# Designing a minibinder against ferredoxin

The target was ferredoxin: MPYVITQACVDVMDKSCMEECPADCIYEGDRMLYIQPDECVECGRCEPVCPQISIFHHEDLPEEGRRFERINAEFFTLGLGGEPLGSPGGARKVGRVGHDHPEAVA

The starting binder was: SERERREAKARARELIREYPGLSPEELLDKFIEENPDEDDTQYLFFAVHVAKLLGAPYDYREVKRRIERR

The predicted pose of the binder on its target:
């Protein structure tokens, strides 16, 4: 099961985690980053590099961030800006997606 | 890895208890001193878990620099 990016990323988007991710599975919304749960290899390299401490293994999610497990997953499965992103296989080739999950920024 | 995460978290809890009153930076120094053969990844996991457990500010660049100068 994957790592999860939580609310502390909103309006910060430091992106150090993207540089460390060997699967290139951290995708860019407008106001936060999202981890693709099927692409994540659970290496954990993204966790210590975030200055906002926004990234957790799903087993370590604090109560106030628990909903972000679903939010990270739904960013890819819901057709928020058209067709669902699914599992593109690399964030760098996708670039900025152009939307956010509505519950992440509400 | 998941094993590395669980080990670093357990070590963080242990050292916080063993050395009450040490800052996150001082705890990291103690962990490195007591575990000089660990790799940098384990030190990084330790540092972030100390910050999470104590609710303390976390500066990755400073932590990394501190690890590298050991």
């Amino acid at each position: 099961m994957p790592y999860v990016i939580t609310q502390a990323c909103v309006d910060v988007m430091d992106k150090s985690c993207m540089e460390e991710c060997p699967a290139d599975c951290i995708y860019e919304g407008d106001r936060m980053l999202y981890i693709q749960p099927d692409e994540c290899v659970e290496c954990g390299r993204c966790e210590p590099v975030c200055p906002q401490i926004s990234i957790f293994h799903h087993e370590d999610l604090p109560e106030e961030g628990r909903r972000f497990e679903r939010i990270n997953a739904e960013f890819f499965t819901l057709g928020l800006g058209g067709e669902p992103l699914g599992s593109p296989g690399g964030a760098r080739k996708v670039g900025r997606v152009g939307h956010d999950h509505p519950e992440a920024v509400a | 890895s998941e094993r590395e995460r669980r080990e670093a978290k357990a070590r963080a809890r242990e050292l916080i208890r063993e050395y009450p009153g040490l800052s996150p930076e001082e705890l990291l120094d103690k962990f490195i001193e007591e575990n000089p053969d660990e790799d940098d990844t384990q030190y990084l996991f330790f540092a972030v878990h100390v910050a999470k457990l104590l609710g303390a500010p976390y500066d990755y660049r400073e932590v990394k620099r501190r690890i590298e100068r050991r």

All structures and binding effects described here are computed estimates, which only experiments could confirm.

## Step 1: V48I

The binder's V48, in helix 3, became isoleucine. The starting design had no reliably placed complex, so the valine had no assignable partners. Taken on its own, V48I appeared binding-neutral in the prediction. The placement stayed uncertain with the slightly longer side chain, and the starting design remained the running best.

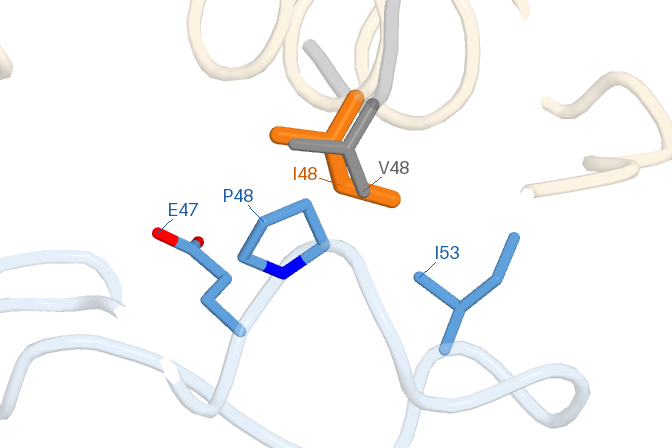
V48I is shown with target E47, P48 and I53, with the old side chain in gray, the new one in orange and target residues in blue. Each close-up shows one of several predicted models, with close polar atoms joined by dashes; only those that persist from model to model count as bonds in the text.

## Step 2: L44I, F45S and V48P

Three hydrophobic residues in binder helix 3, none with established contacts, changed together. Basically, the trio pushed predicted binding downward. No trustworthy interface emerged. Proline can disrupt the middle of a helix, and serine gives up an aromatic surface, but the individual effects could not be separated.

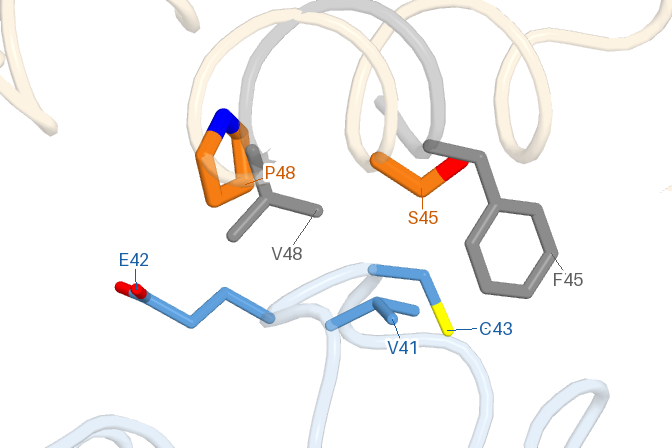
F45S and V48P are shown with target V41, E42 and C43, with the old binder superimposed on the new pose.

## Step 3: V48A

The binder's V48, its partners still unknown, was shortened to alanine. V48A was expected to lower affinity for the target. The complex remained poorly defined. Since isoleucine had been tolerated, the position may need more hydrophobic bulk than a methyl group supplies.

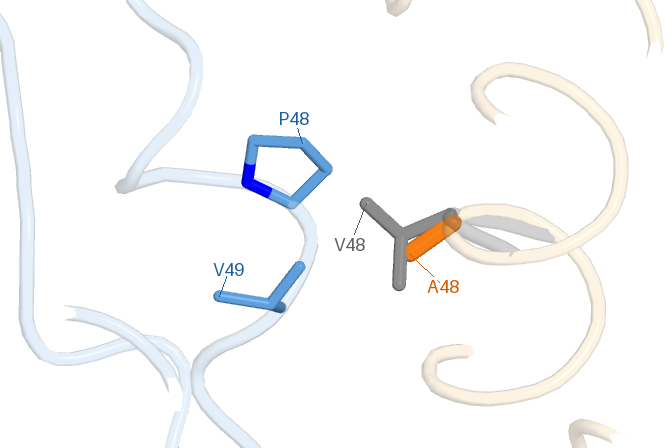
V48A is shown with target P48 and V49, with the old binder overlaid on the new pose.

## Step 4: E2Y, H49S and Y58M

These substitutions fell in the binder's helix 1, helix 3 and a loop, respectively, at residues with no assignable contacts. The variant, modelled in complex with the target, was seemingly a weaker binder. Its placement was too uncertain to suggest which change was responsible.

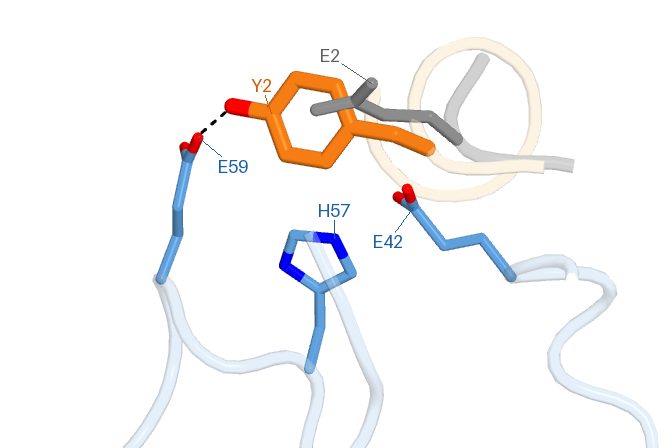
E2Y is shown with target E42, H57 and E59.

## Step 5: K52L

Leucine replaced K52 in binder helix 3, which had no established partner. The predicted effect on binding was unfavorable. There were no dependable contacts to interpret, although losing a positive charge could plausibly matter against such an acidic target.

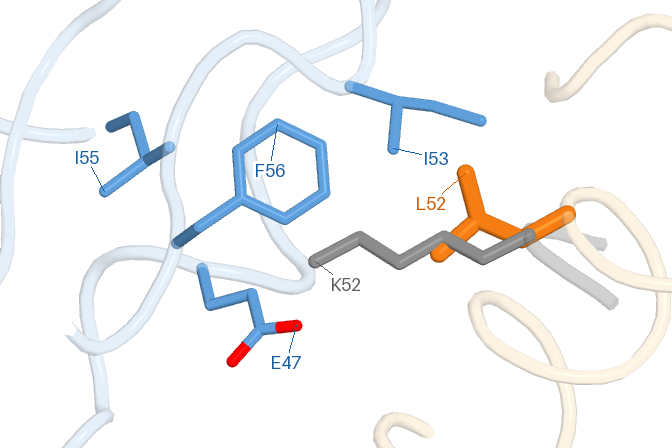
K52L is shown with target E47, I53, I55 and F56.

## Step 6: R5K

R5 in binder helix 1, also without known contacts, became lysine. Taken on its own, R5K appeared to disfavor binding in the model, and the binder's position stayed unresolved. Because the charge was preserved, arginine's reach or its flat, hydrogen-bonding guanidinium group may have mattered.

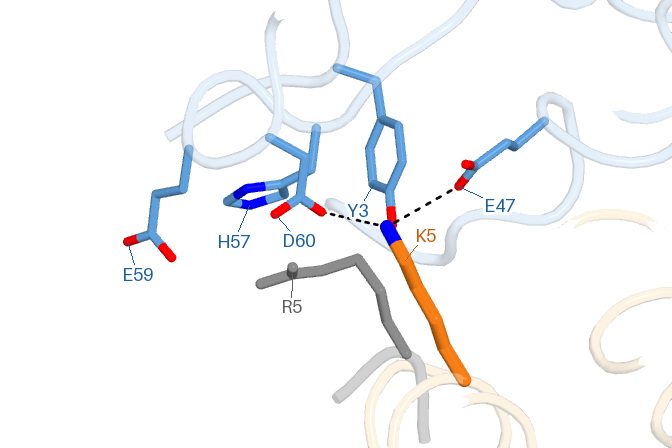
R5K is shown with target Y3, E47, H57, E59 and D60.

## Step 7: Y60T

Y60 in binder helix 4, whose partners were undetermined, became threonine. Basically, Y60T pushed computed binding downward. A small, branched polar side chain had replaced an aromatic ring, but no credible interface was available to explain the loss.

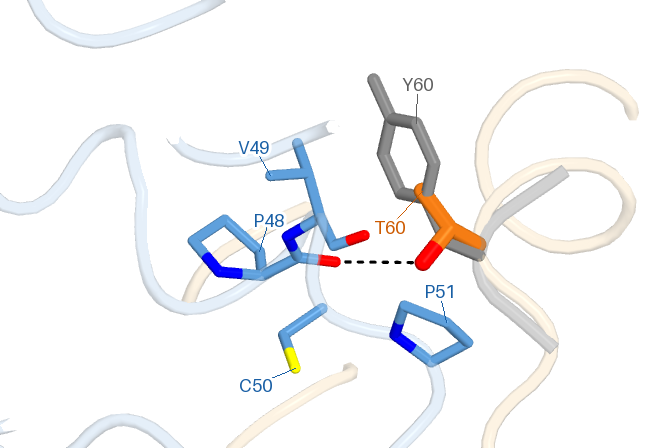
Y60T is shown with target P48, V49, C50 and P51.

## Step 8: H49Y

Tyrosine replaced H49 in binder helix 3, another residue without defined contacts. H49Y was expected to leave affinity for the target about the same. The docking remained uncertain, though one polar ring could apparently stand in for another. The starting design was still the running best.

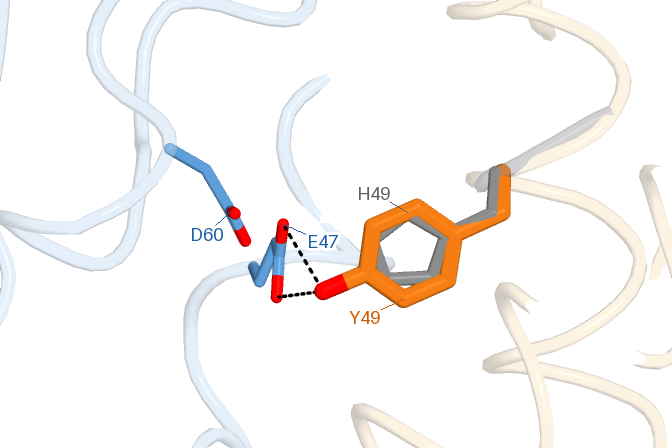
H49Y is shown with target E47 and D60.

## Step 9: E2Q

E2 in binder helix 1, with no assignable partners, became glutamine, which has a similar shape but no charge. Modelled in complex with the target, the E2Q variant was seemingly a stronger binder, and it became the running best.

The binder now had a well-defined position. Its Q2 hydrogen-bonded to target Y3, H57 and the backbone of E42, and also rested against H57. Glutamine's amide can donate hydrogen bonds to a backbone carbonyl, which glutamate's carboxylate cannot. Removing a negative charge near an acidic surface probably helped as well.

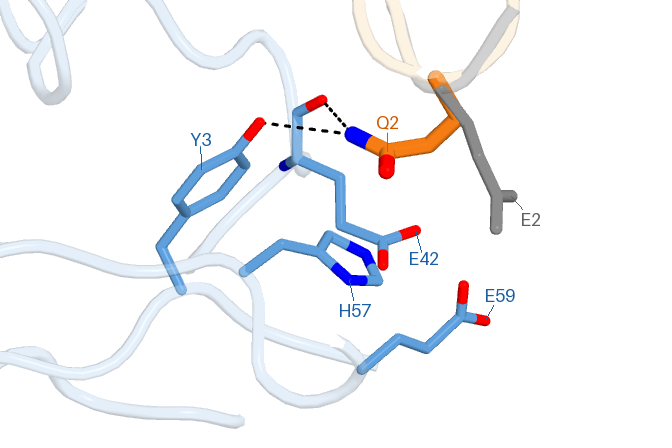
E2Q is shown with target Y3, E42, H57 and E59.

## Step 10: R5Q, V48Y and K52I

Three binder residues changed at once. In the running best, R5 lay against target H57 and formed salt bridges with E59 and D60, while V48 sat against target E47 and P48. The binder's K52 paired with target E47, lay along I53 and F56, and hydrogen-bonded to the I55 backbone.

The predicted effect of the combination was strongly unfavorable. The binder could no longer be placed reliably. Lost charge pairs and crowding by tyrosine were both plausible causes, but this step isolated neither.

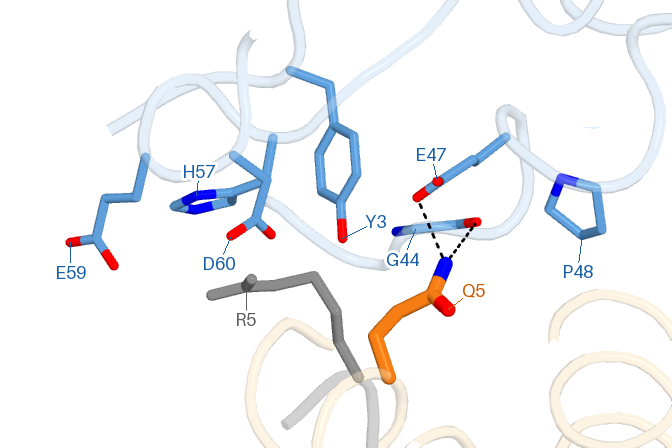
R5Q is shown with target residues including H57, E59 and D60.

## Step 11: H49E

The binder's H49, which only grazed target E47 and D60, became glutamate. Taken on its own, H49E appeared to disfavor binding in the prediction. The defined placement was lost. A carboxylate near those acidic residues would probably be repelled, which fits the earlier tolerance of uncharged tyrosine.

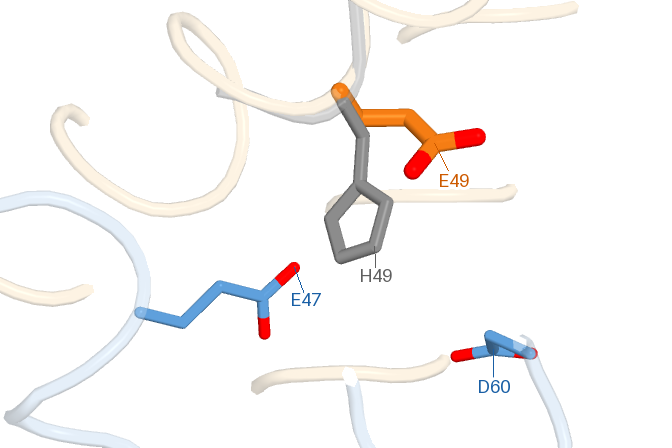
H49E is shown with target E47 and D60.

## Step 12: A51G

A51 in binder helix 3, in only faint contact with target I53, became glycine. Basically, A51G pushed predicted binding sharply downward, leaving no dependable complex. So light a contact hardly explained so large a loss. Glycine's flexibility may have destabilized the helix carrying the binder's V48 and K52.

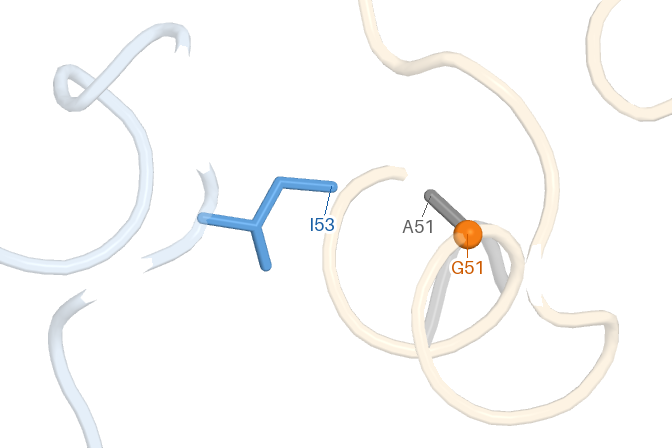
A51G is shown with target I53.

## Step 13: R5N, K9Y and V48I

Before these substitutions, binder R5 engaged target H57, E59 and D60, and binder V48 met target E47 and P48. K9, in binder helix 1, lay against target D60 and formed a salt bridge with it.

Together, the changes were expected to lower affinity greatly. The interface became unresolved. Since V48I alone had been neutral in the starting design, suspicion fell on the changes to the two basic residues, although their shares were unknown.

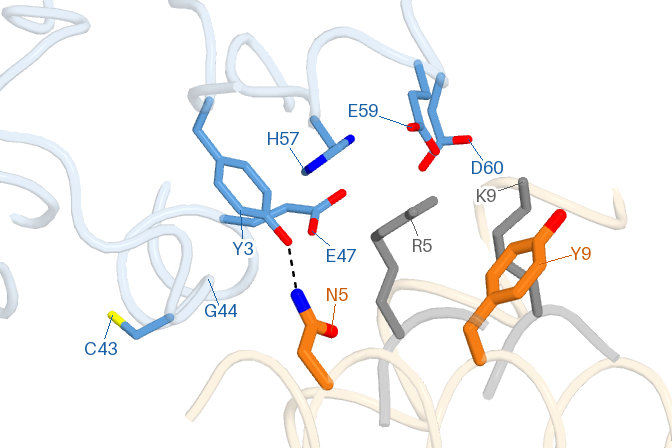
R5N and K9Y are shown with target residues including H57, E59 and D60.

## Step 14: Y60W

The binder's Y60, which rested on target P48 and V49, became tryptophan. The Y60W variant, modelled with the target, was seemingly a weaker binder. Its contacts could not be assigned with confidence. The larger ring may have fitted poorly, though size alone could not be the rule, because the smaller threonine had also lost ground.

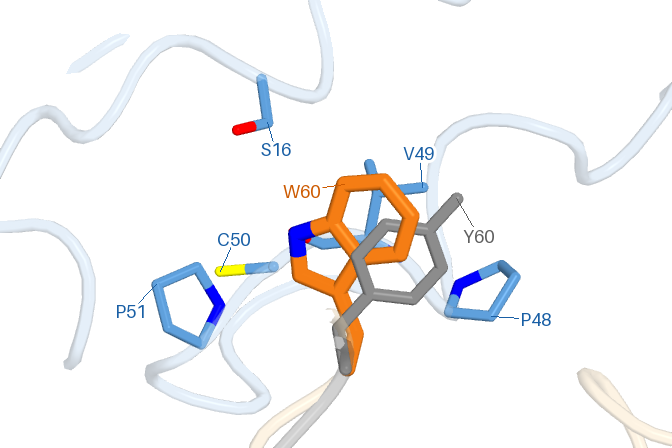
Y60W is shown with target S16, P48, V49, C50 and P51.

## Step 15: Y60P

The same binder tyrosine, still against target P48 and V49, became proline. The predicted effect was strongly favorable, and Y60P joined E2Q in the running best.

The binder's P60 nestled against target V49 and P51. Its compact nonpolar ring may match this patch better than threonine or either aromatic residue did. Position 60 also lies at the beginning of helix 4, where proline can steady the backbone without breaking helical hydrogen bonds.

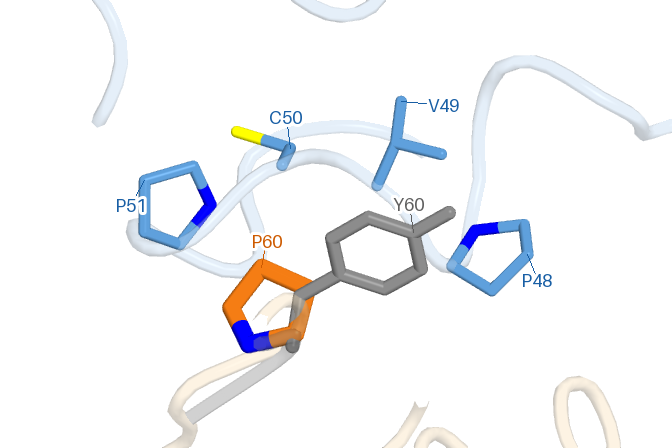
Y60P is shown with target P48, V49, C50 and P51.

## Step 16: T41M, L53I and R61E

This step changed T41 and L53 in binder helix 3 and R61 in helix 4, none of which touched the target consistently. Taken together, the substitutions appeared to favor binding in the model, and all three entered the running best.

The binder's M41 just brushed target G44, R45 and P48, while its I53 and E61 made no persistent contact. These contacts did little to explain the gain, and no single substitution could be credited.

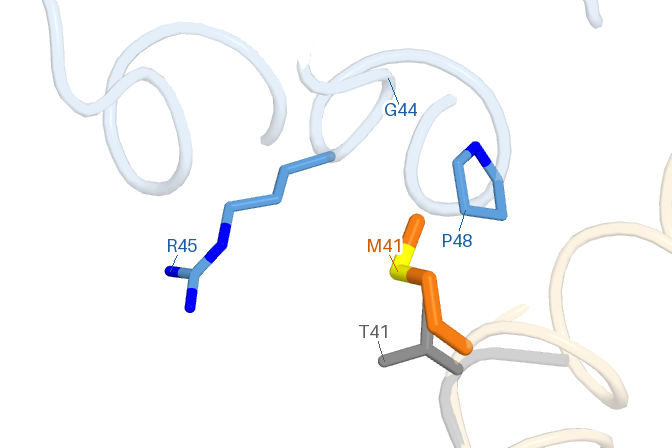
T41M is shown with target G44, R45 and P48.

## Step 17: K52T

Threonine replaced the binder's K52, which had formed a salt bridge with target E47, contacted I53 and F56, and hydrogen-bonded to the I55 backbone. Basically, K52T pushed computed binding steeply downward, and it was not kept.

T52 made only glancing contact with target I53. The binder's V48 now leaned on that residue, evidently without compensating. Lysine probably suited the site by combining a long nonpolar stem with a charged tip, a pairing that threonine, leucine and isoleucine all lack.

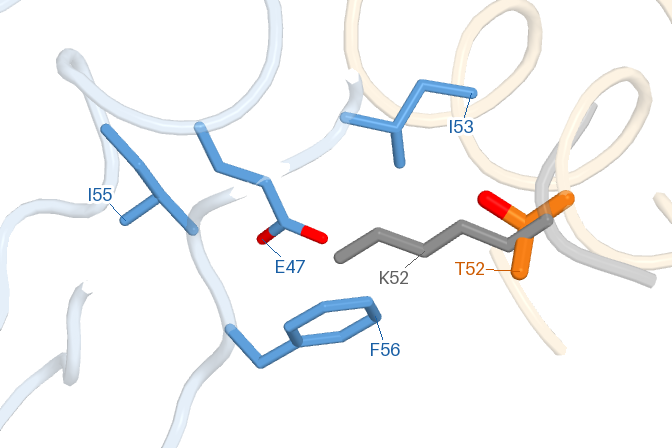
K52T is shown with target E47, I53, I55 and F56.

## Step 18: R5H

The binder's R5, lying against target H57 and paired with E59 and D60, became histidine. R5H was expected to lower affinity for the target, so the running best stood.

H5 contacted target H57 and D60 and hydrogen-bonded to D60, but the salt bridges were gone. The binder's Q2 also lost its hydrogen bonds to target Y3, H57 and the E42 backbone. In exchange, binder S1 gained a backbone-to-backbone hydrogen bond with target E42, and binder F45 settled against target P48. The position seemed to need both arginine's charge and its geometry, as lysine had also fallen short.

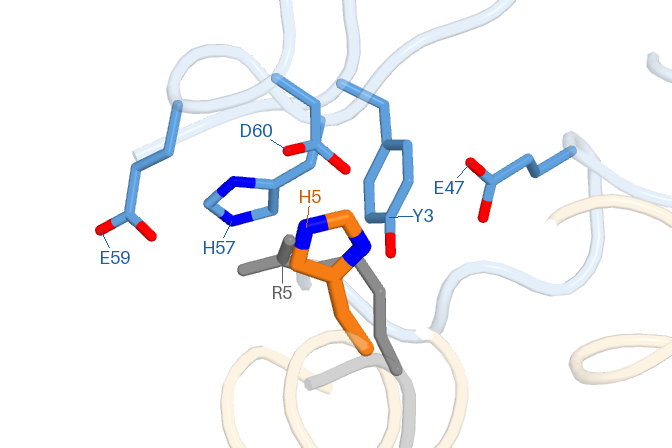
R5H is shown with target Y3, E47, H57, E59 and D60.

## What this target wants from a binder

The best design overall carried E2Q, T41M, L53I, Y60P and R61E. It had a confidently modelled interface and was predicted to bind far better than the start.

Its sequence was: SQRERREAKARARELIREYPGLSPEELLDKFIEENPDEDDMQYLFFAVHVAKILGAPYDPEEVKRRIERR

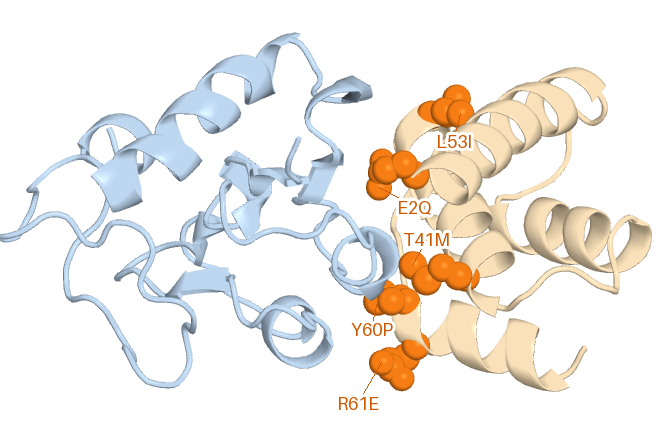
The whole final complex is shown with the target in pale blue, the binder in pale orange and the side chains that differ from the start as orange spheres.

On binder helix 1, the predictions favored a neutral amide at position 2, hydrogen-bonding to target Y3, H57 and the E42 backbone. They favored arginine at position 5 for target E59 and D60. Binder K9 also paired with D60, although it was never changed alone.

On helix 3, they favored lysine at position 52, spanning target E47, I53, I55 and F56, and a medium-sized hydrophobic residue at position 48, against target E47 and P48. Position 49 accepted a polar ring, and its histidine hydrogen-bonded to target E47 in the final model. Binder L44 covered target P48, and binder F45 covered target G44 and E47, though neither was tested separately.

Farther along, binder Y58, also never varied alone, lay against target P48 and I53 and hydrogen-bonded to the P48 backbone. Proline was the favored residue at position 60, against target V49 and P51.

The predictions argued against acidic residues at binder positions 2 and 49, replacing R5 or K52, shrinking V48 to alanine, glycine at position 51, and threonine or tryptophan at position 60. Overall, they favored long basic side chains facing the target's carboxylates and close nonpolar packing around its prolines, presented on intact helices.